Substitutions in a minibinder against a HEAT repeat domain-containing protein

The starting design was a 68-residue minibinder that laid the third strand of its sheet, the following loop and its C-terminal helix across the largely helical surface of a HEAT repeat domain-containing protein. Nothing here was measured: both the structures and the effects on binding are computed predictions.

Target sequence: MNKTDSMAFLRAQQPLPDDDQLSQDLIDAYDVARRLFVADPDRAALSLFLRSFGTGDGWGVYPLVEDVFHACDRSDTVAAIREALEDPTLPDGSRYWVTQLAAAFPDSTLREGLARSLRSAHPDVREAAEMALEMLDRHATR

Starting design: MVYLGYYIEIVRREGKPPVAKLFDKYRYPDGSVEEPAVMRIPVEYFDSEEEALKFMRRYKRQLLRRRR

In silico complex, binder last:
């Protein structure tokens, strides 16, 4: 897939199906898109990735998506994460992964979104928010 | 592809600050093994390497609960 096809693929997977409904072909295409944007960063893809996560771990691929965010400018990454955390339409499965990702990019502008994650009905989301806020506080005292 | 486990290492490169990484370990049908990094945090945010490892063990537990 080229960049245009990868963007179209991601737009069709908002979010991906839950892990028990994934196919090998679907997750392989997702990983191809992930590798493409790691090699050729594009901030327009960030919002799409942040809303692509289904439940579970995407057969091990969702954790690899962090590399897409390391490949972009930090300010673009932080802005995209903030927007996703504060988006009321953020898919339920995606909130965990976006909150977990926020721990890798601590920034004071993420506090409002992380506060929303702290109020989640899901214990894993709340724990991820506590961890992201801990990283933010450690970053702030450096 | 067979999942073999998550493991944590402090990665040190000459001239670079140490980074705590969480690796995922897979065995492919051809017998090869891949170990991609799936989470990383700077050790310098913590008072010690042990505190960074403790923090990463929390992530490892979360990921293990979500696997499947």
């Amino acid at each position: 897939m080229n960049k245009t096809d990868s963007m179209a693929f991601l737009r069709a997977q908002q979010p991906l199906p839950d892990d028990d409904q994934l196919s090998q072909d679907l997750i392989d295409a997702y990983d191809v898109a992930r590798r493409l944007f790691v090699a050729d960063p594009d901030r327009a893809a960030l919002s799409l990735f942040l809303r692509s996560f289904g439940t579970g771990d995407g057969w091990g691929v969702y954790p690899l998506v962090e590399d897409v965010f390391h490949a972009c400018d930090r300010s673009d990454t932080v802005a995209a994460i903030r927007e996703a955390l504060e988006d009321p339409t953020l898919p339920d499965g995606s909130r965990y992964w976006v909150t977990q990702l926020a721990a890798a990019f601590p920034d004071s502008t993420l506090r409002e979104g992380l506060a929303r994650s702290l109020r989640s009905a899901h214990p894993d989301v709340r724990e991820a928010a506590e961890m992201a806020l801990e990283m933010l506080d450690r970053h702030a005292t450096r | 592809m067979v999942y073999l486990g998550y493991y944590i290492e402090i990665v040190r490169r000459e001239g670079k600050p140490p980074v705590a990484k969480l690796f995922d370990k897979y065995r492919y049908p051809d017998g090869s093994v891949e170990e991609p990094a799936v989470m990383r945090i700077p050790v310098e945010y913590f008072d010690s390497e042990e505190e960074a490892l403790k923090f990463m063990r929390r992530y490892k537990r979360q990921l293990l609960r979500r696997r499947r």

The binder's strand lay over target P63 and L64, its aromatic residues Y45, F46, F55 and Y59 gathered around target M131 and M135, and arginines along its helix paired with target carboxylates. Each candidate was compared with the reference, the best design up to that point.

With A37->P + R66->Q applied, binding was predicted to weaken, and the starting design remained the reference. Q66 traded the arginine's salt bridge to target D124 for a hydrogen bond and added contact with target W97. Position 37 hardly reached the target either way, but proline lacks a backbone NH and may have disturbed the strand.

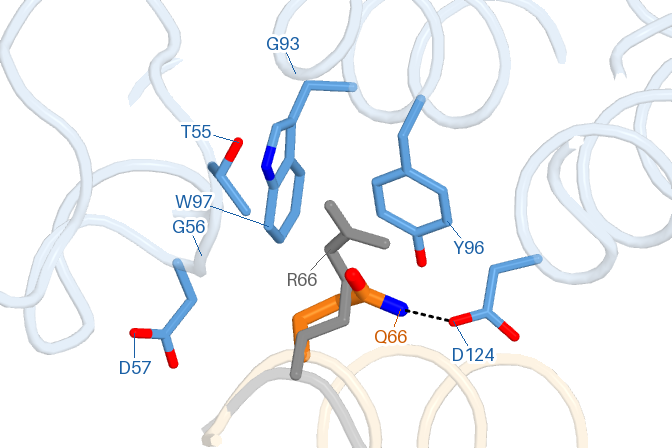
R66->Q near target Y96, W97 and D124, with the old side chain gray, the new one orange and target residues blue. Only one of the repeated predictions is pictured each time, with dashes for its possible hydrogen bonds; the text goes by what most predictions agree on, which may be fewer bonds.

Introduced into the reference, Q62->S + R66->Q produced a predicted gain in binding, and both were carried forward. Q62 had rested against target Y96 and E127; S62 hydrogen-bonded to Y96 through both side chain and backbone and also reached target Q100. Q66 again bonded to target D124 and formed a backbone link to target D57. The small serine plausibly let the helix settle closer, though neither substitution was isolated.

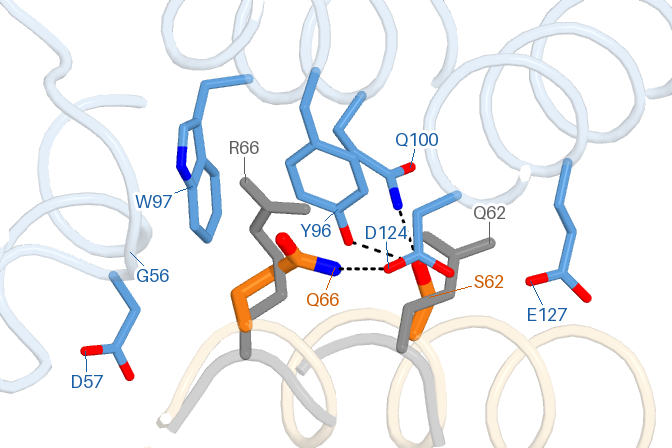
Q62->S and R66->Q among target D57, Y96, W97, Q100 and D124.

P36->T + M39->F lowered the predicted affinity and was set aside. Both positions kept their partners, target L64 for 36 and target A103 and A104 for 39. Elsewhere, binder Y26 lost its hydrogen bond to the backbone of target G60, and binder R40 its salt bridge to target E66.

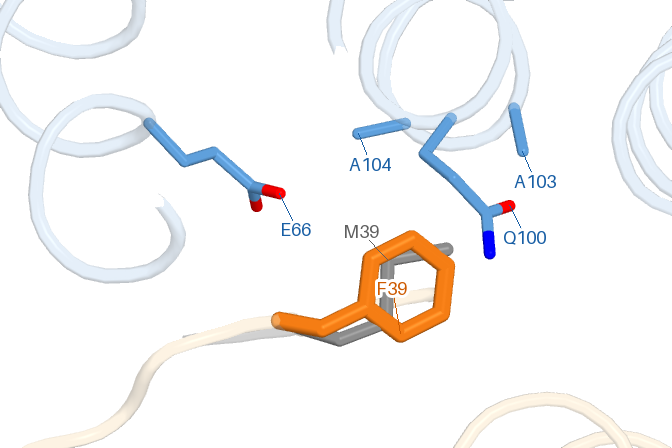
M39->F beside target A103 and A104.

When P36->T was applied alone, modelled binding stayed about the same, and the reference stood. Threonine covered target L64 as proline had. That implicated M39->F in the preceding loss, perhaps because a rigid ring fits against the target alanines less easily than a flexible methionine.

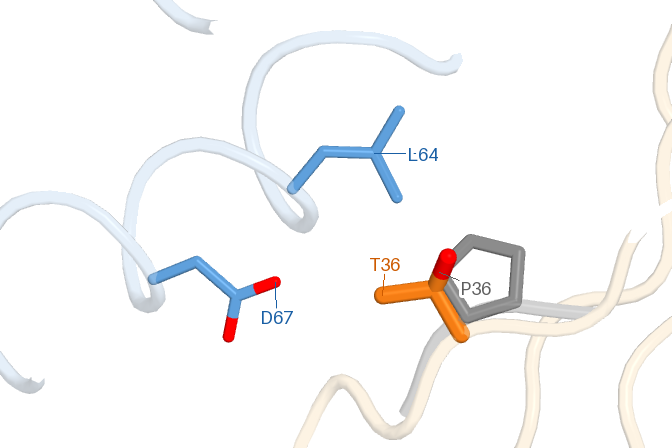
P36->T near target L64 and D67.

Q66->K produced no net change in predicted binding and was not adopted. Lysine gave up the hydrogen bond to target D124 for one to the backbone of target T55, while staying against target Y96 and W97. It looked like an even exchange.

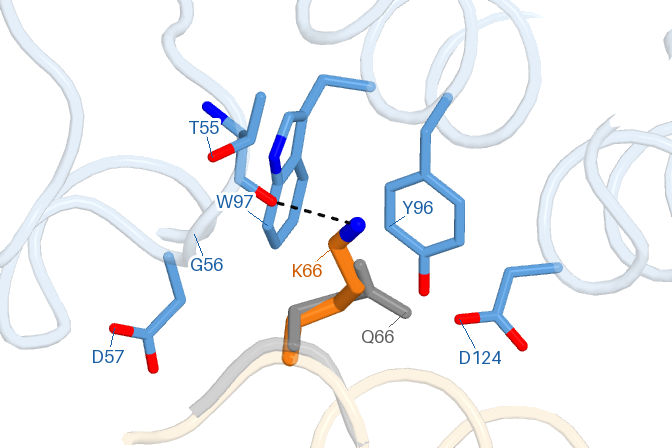
Q66->K with target T55, Y96, W97 and D124.

Y45->T weakened the computed affinity, so tyrosine stayed. It had spanned target M135, R138, H139 and R142, hydrogen-bonding to R138 and H139. Threonine touched only M135 and R138, apparently too short to cover the end of that target helix.

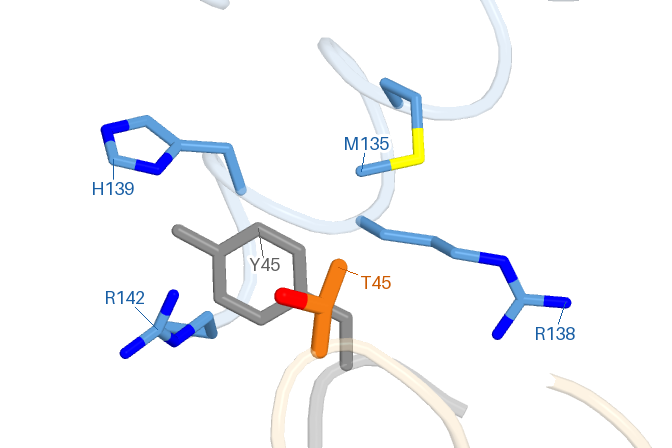
Y45->T facing target M135, R138, H139 and R142.

With M56->L applied, binding was expected to strengthen, and this became the reference. Neither side chain touched the target consistently, so direct contacts do not explain the gain. Binder R58 recovered a salt bridge to target E134, and binder L63 engaged target Y96 and Q100, hinting that leucine altered how the helix sat.

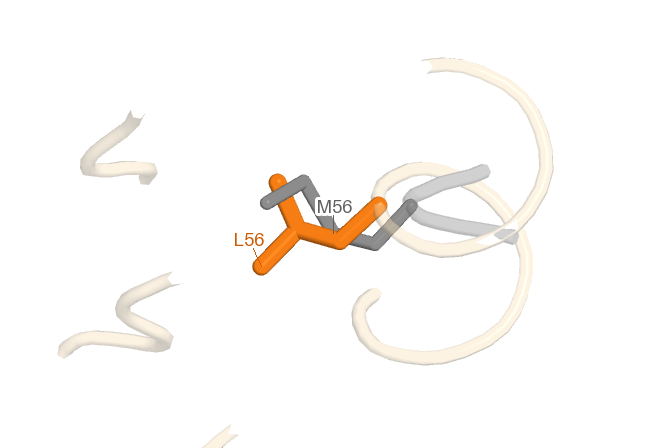
M56->L, with no target residue close enough to be drawn.

Introduced into that reference, E44->V + R67->K produced a large predicted loss and was discarded. V44 still touched target R142 but could not form the glutamate's salt bridge. K67 only grazed target D57, with which the arginine had paired. Charge pairs thus vanished at opposite ends of the interface, and binder R58 also let go of target E127 and E130.

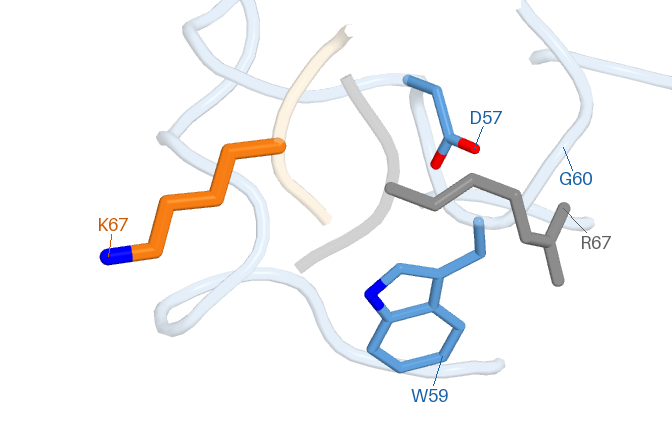
R67->K near target D57, W59 and G60.

F55->L + S62->T reduced the predicted affinity and was not kept. Leucine held target M131 and M135 but lost the ring's contact with E134. Threonine leaned on target Y96 and D124 without the serine's hydrogen bonds to Y96 and Q100, perhaps because its extra methyl group crowded the site. Either change could have been responsible.

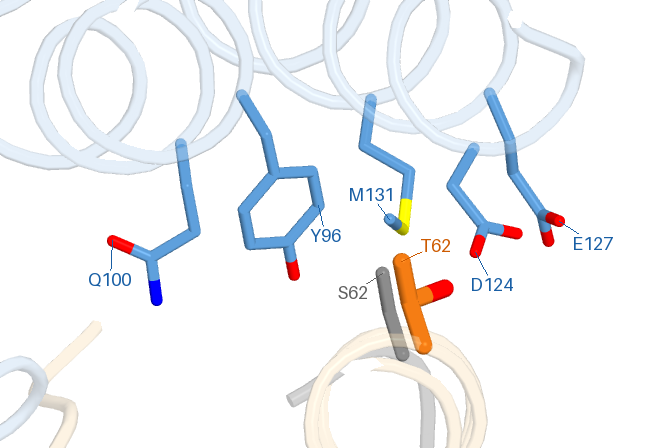
S62->T among target Y96, Q100 and D124.

When I41->E + F55->L was applied, predicted binding fell sharply, and the reference was retained. I41 and F55 had both rested on target M135, but this candidate could not be placed reliably, leaving no new contacts to read. F55->L had still allowed a defined complex before, so I would suspect the carboxylate introduced beside the hydrophobic methionine.

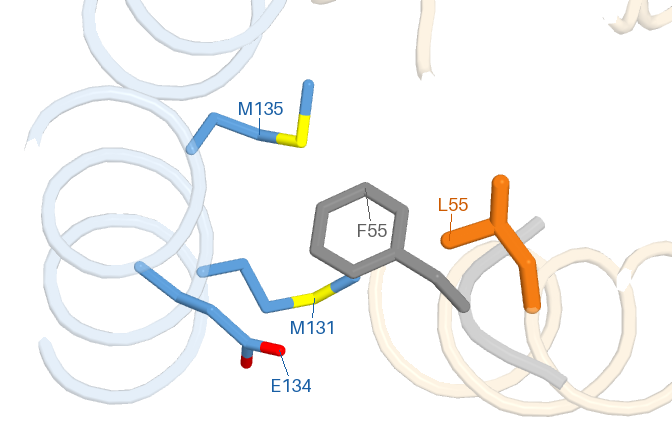
F55->L near target M131, E134 and M135, with the variant laid onto the earlier design's pose.

F46->Y + R67->E produced a large loss in modelled binding and was dropped. Again the binder's position was uncertain. F46 had lain against target M135 and R138, and R67 had paired with target D57. A glutamate facing that aspartate would likely be repelled, although the added hydroxyl at 46 may also have contributed.

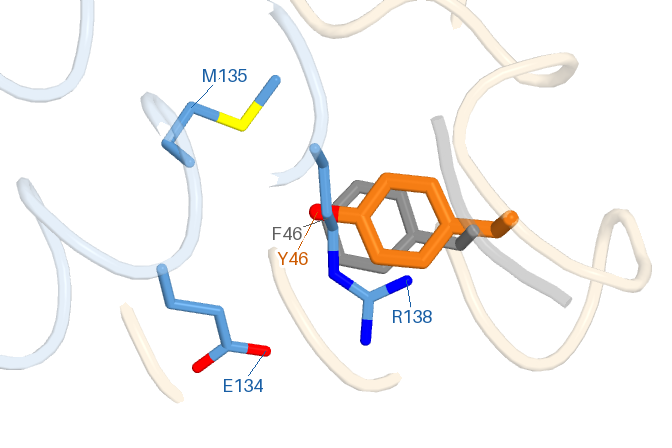
F46->Y beside target E134, M135 and R138.

Y45->F + F55->V greatly weakened the predicted affinity and was also left behind. F45 kept target H139 and R142 but lost the tyrosine's hydrogen bonds and its contact with M135 and R138. V55 scarcely reached target M131 and E134. Both positions had withdrawn from M135, which probably left that hydrophobic patch poorly covered.

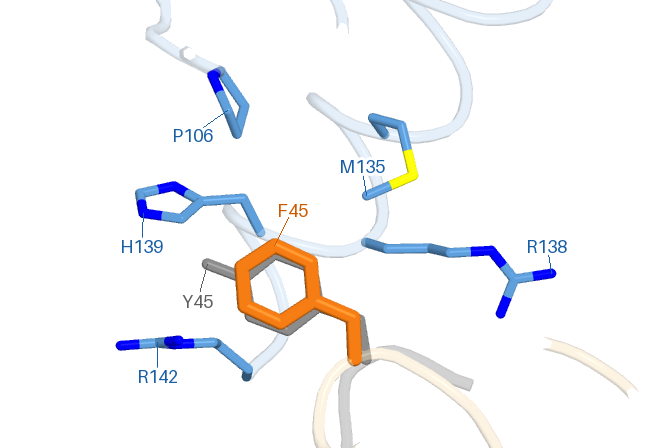
Y45->F with target M135, R138, H139 and R142.

With L64->R + Q66->R applied, binding was predicted to weaken greatly, and the reference held. Binder L64 had made no consistent contact, whereas R64 reached target T55 and Y96 and formed a salt bridge with D124. Meanwhile, position 66 left target Y96, W97 and D124, and binder L63 lost target Y96 and Q100. The new salt bridge seemed to come at the price of a displaced helix end.

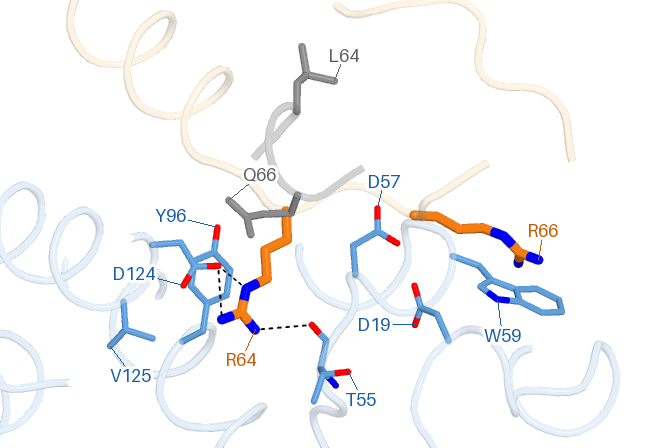
L64->R and Q66->R near target T55, D57, Y96 and D124, with the old binder laid onto the new pose.

Introduced into the reference, D24->Q + P36->T produced a predicted gain, and both were carried forward. D24 had stayed clear of the target; the longer, neutral Q24 hydrogen-bonded to the backbone of target G60 and lay against G60 and L64. T36 simply kept the contact with target L64. Since P36->T alone had been neutral in an earlier reference, glutamine was the likelier source.

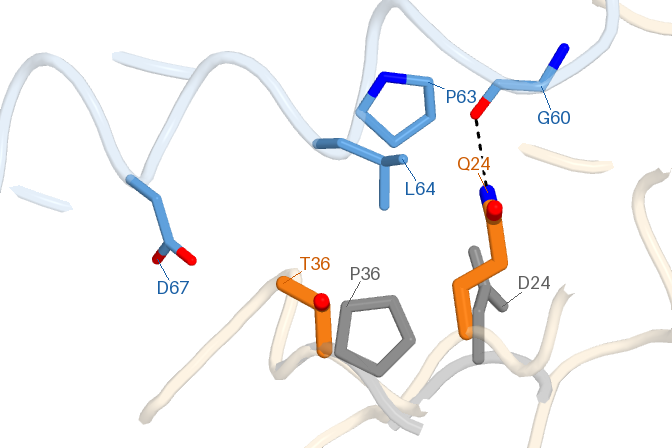
D24->Q and P36->T over target G60, P63 and L64.

Q66->R alone left the predicted affinity about where it was, so glutamine stayed. Like lysine, arginine remained against target Y96 and W97 and bonded to the T55 backbone in place of D124. This tolerance pointed back to Q62->S as the probable source of the early gain, and to L64->R as the trouble in the double-arginine candidate.

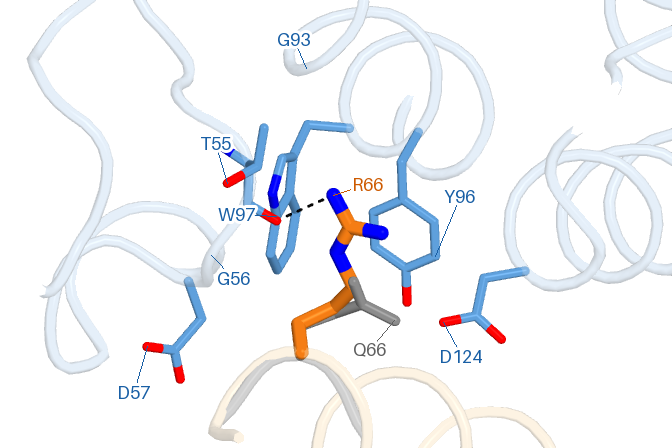
Q66->R with target T55, Y96, W97 and D124.

When R58->K + Y59->L was applied, modelled binding weakened, and neither was kept. R58 had formed salt bridges with target E127, E130 and E134; lysine merely touched E127 and M131. L59 kept target M131 but lost Q100. A broad guanidinium and an aromatic ring probably suited this surface better, though their shares could not be separated.

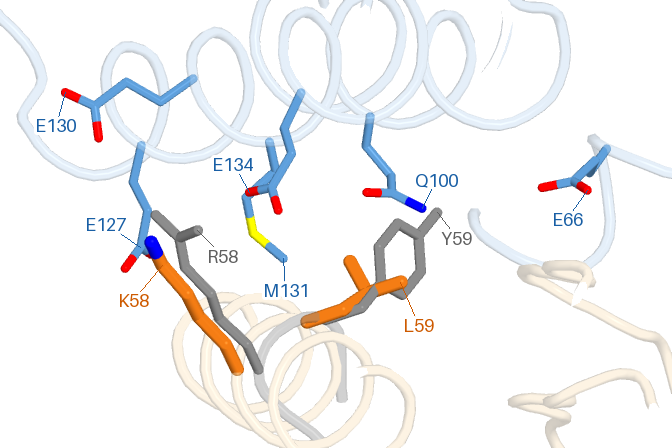
R58->K and Y59->L among target Q100, E127, E130, M131 and E134.

T36->V + M39->L produced a predicted loss and was set aside. Valine still covered target L64, but L39 reached only target A104 and no longer A103. Binder V38 also slipped off target P63 and L64, and binder R40 lost its salt bridge to target D67, suggesting that the strand had shifted.

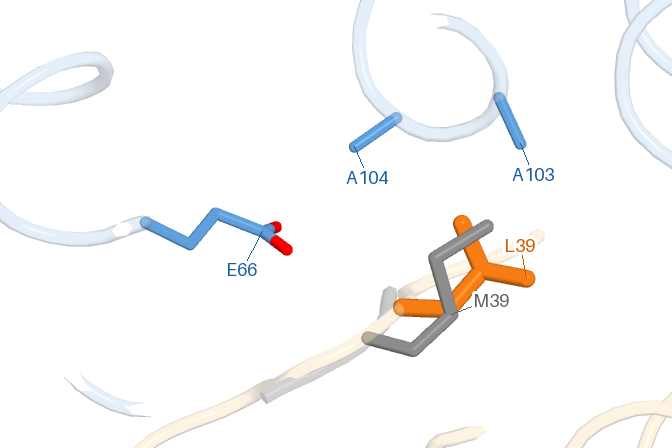
M39->L beside target A103 and A104.

Y28->M made little difference to the computed affinity, and the reference was unchanged. Methionine kept the contact with target R35 but lost the hydrogen bond to target D31. Binder E34 gained a salt bridge to R35, which may have compensated.

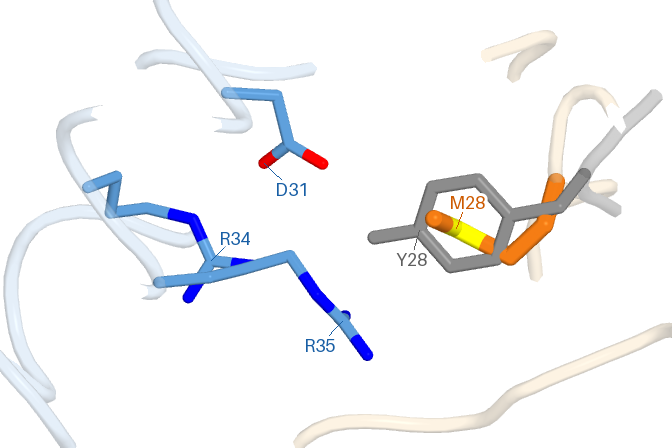
Y28->M near target D31, R34 and R35.

With Q24->D + S62->Q applied, binding was predicted to weaken greatly, and the candidate was discarded. D24 touched target L64 but lost the bond to G60. Q62 rested on target Y96 and E127 without the serine's hydrogen bonds. Restoring both starting residues supported their replacements' importance as a pair, without apportioning it.

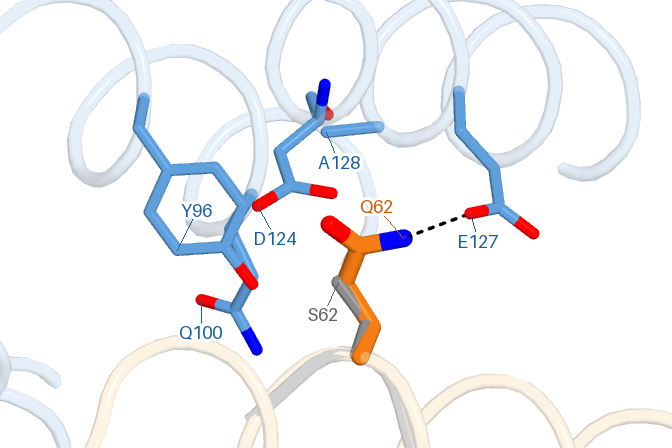
S62->Q among target Y96, Q100 and E127.

The best design overall carried D24->Q + P36->T + M56->L + Q62->S + R66->Q. It was predicted to bind far better than the start, with a confidently modelled interface.

Final design: MVYLGYYIEIVRREGKPPVAKLFQKYRYPDGSVEETAVMRIPVEYFDSEEEALKFLRRYKRSLLRQRR

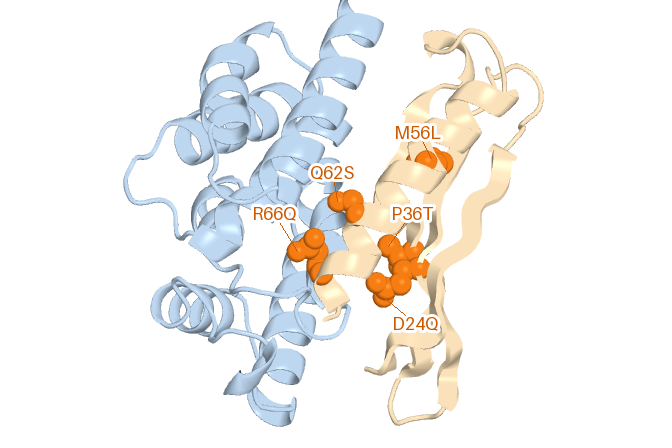
The final complex, with the target pale blue, the binder pale orange and the side chains that differ from the start as orange spheres.

For this target, the predictions favored broad hydrophobic cover of M131 and M135 by binder I41, Y45, F46, F55 and Y59, with the tyrosine at 45 also bonding to the end of the target helix. Around that patch they favored complementary charges: binder R58 at the target's glutamate cluster, R67 at target D57 and E44 at target R142. They also preferred a small serine at 62 beside target Y96 and Q100, glutamine at 24 reaching target G60, methionine at 39 over target A103 and A104, and leucine at 56 behind the interface. Positions 28, 36 and 66 tolerated the alternatives tried singly.

The changes to avoid, mostly inferred from paired substitutions, were shrinking the aromatics, replacing R58 or R67 with lysine, removing the charge at 44, placing glutamate at 41 or 67, enlarging 62, and introducing proline at 37 or arginine at 64.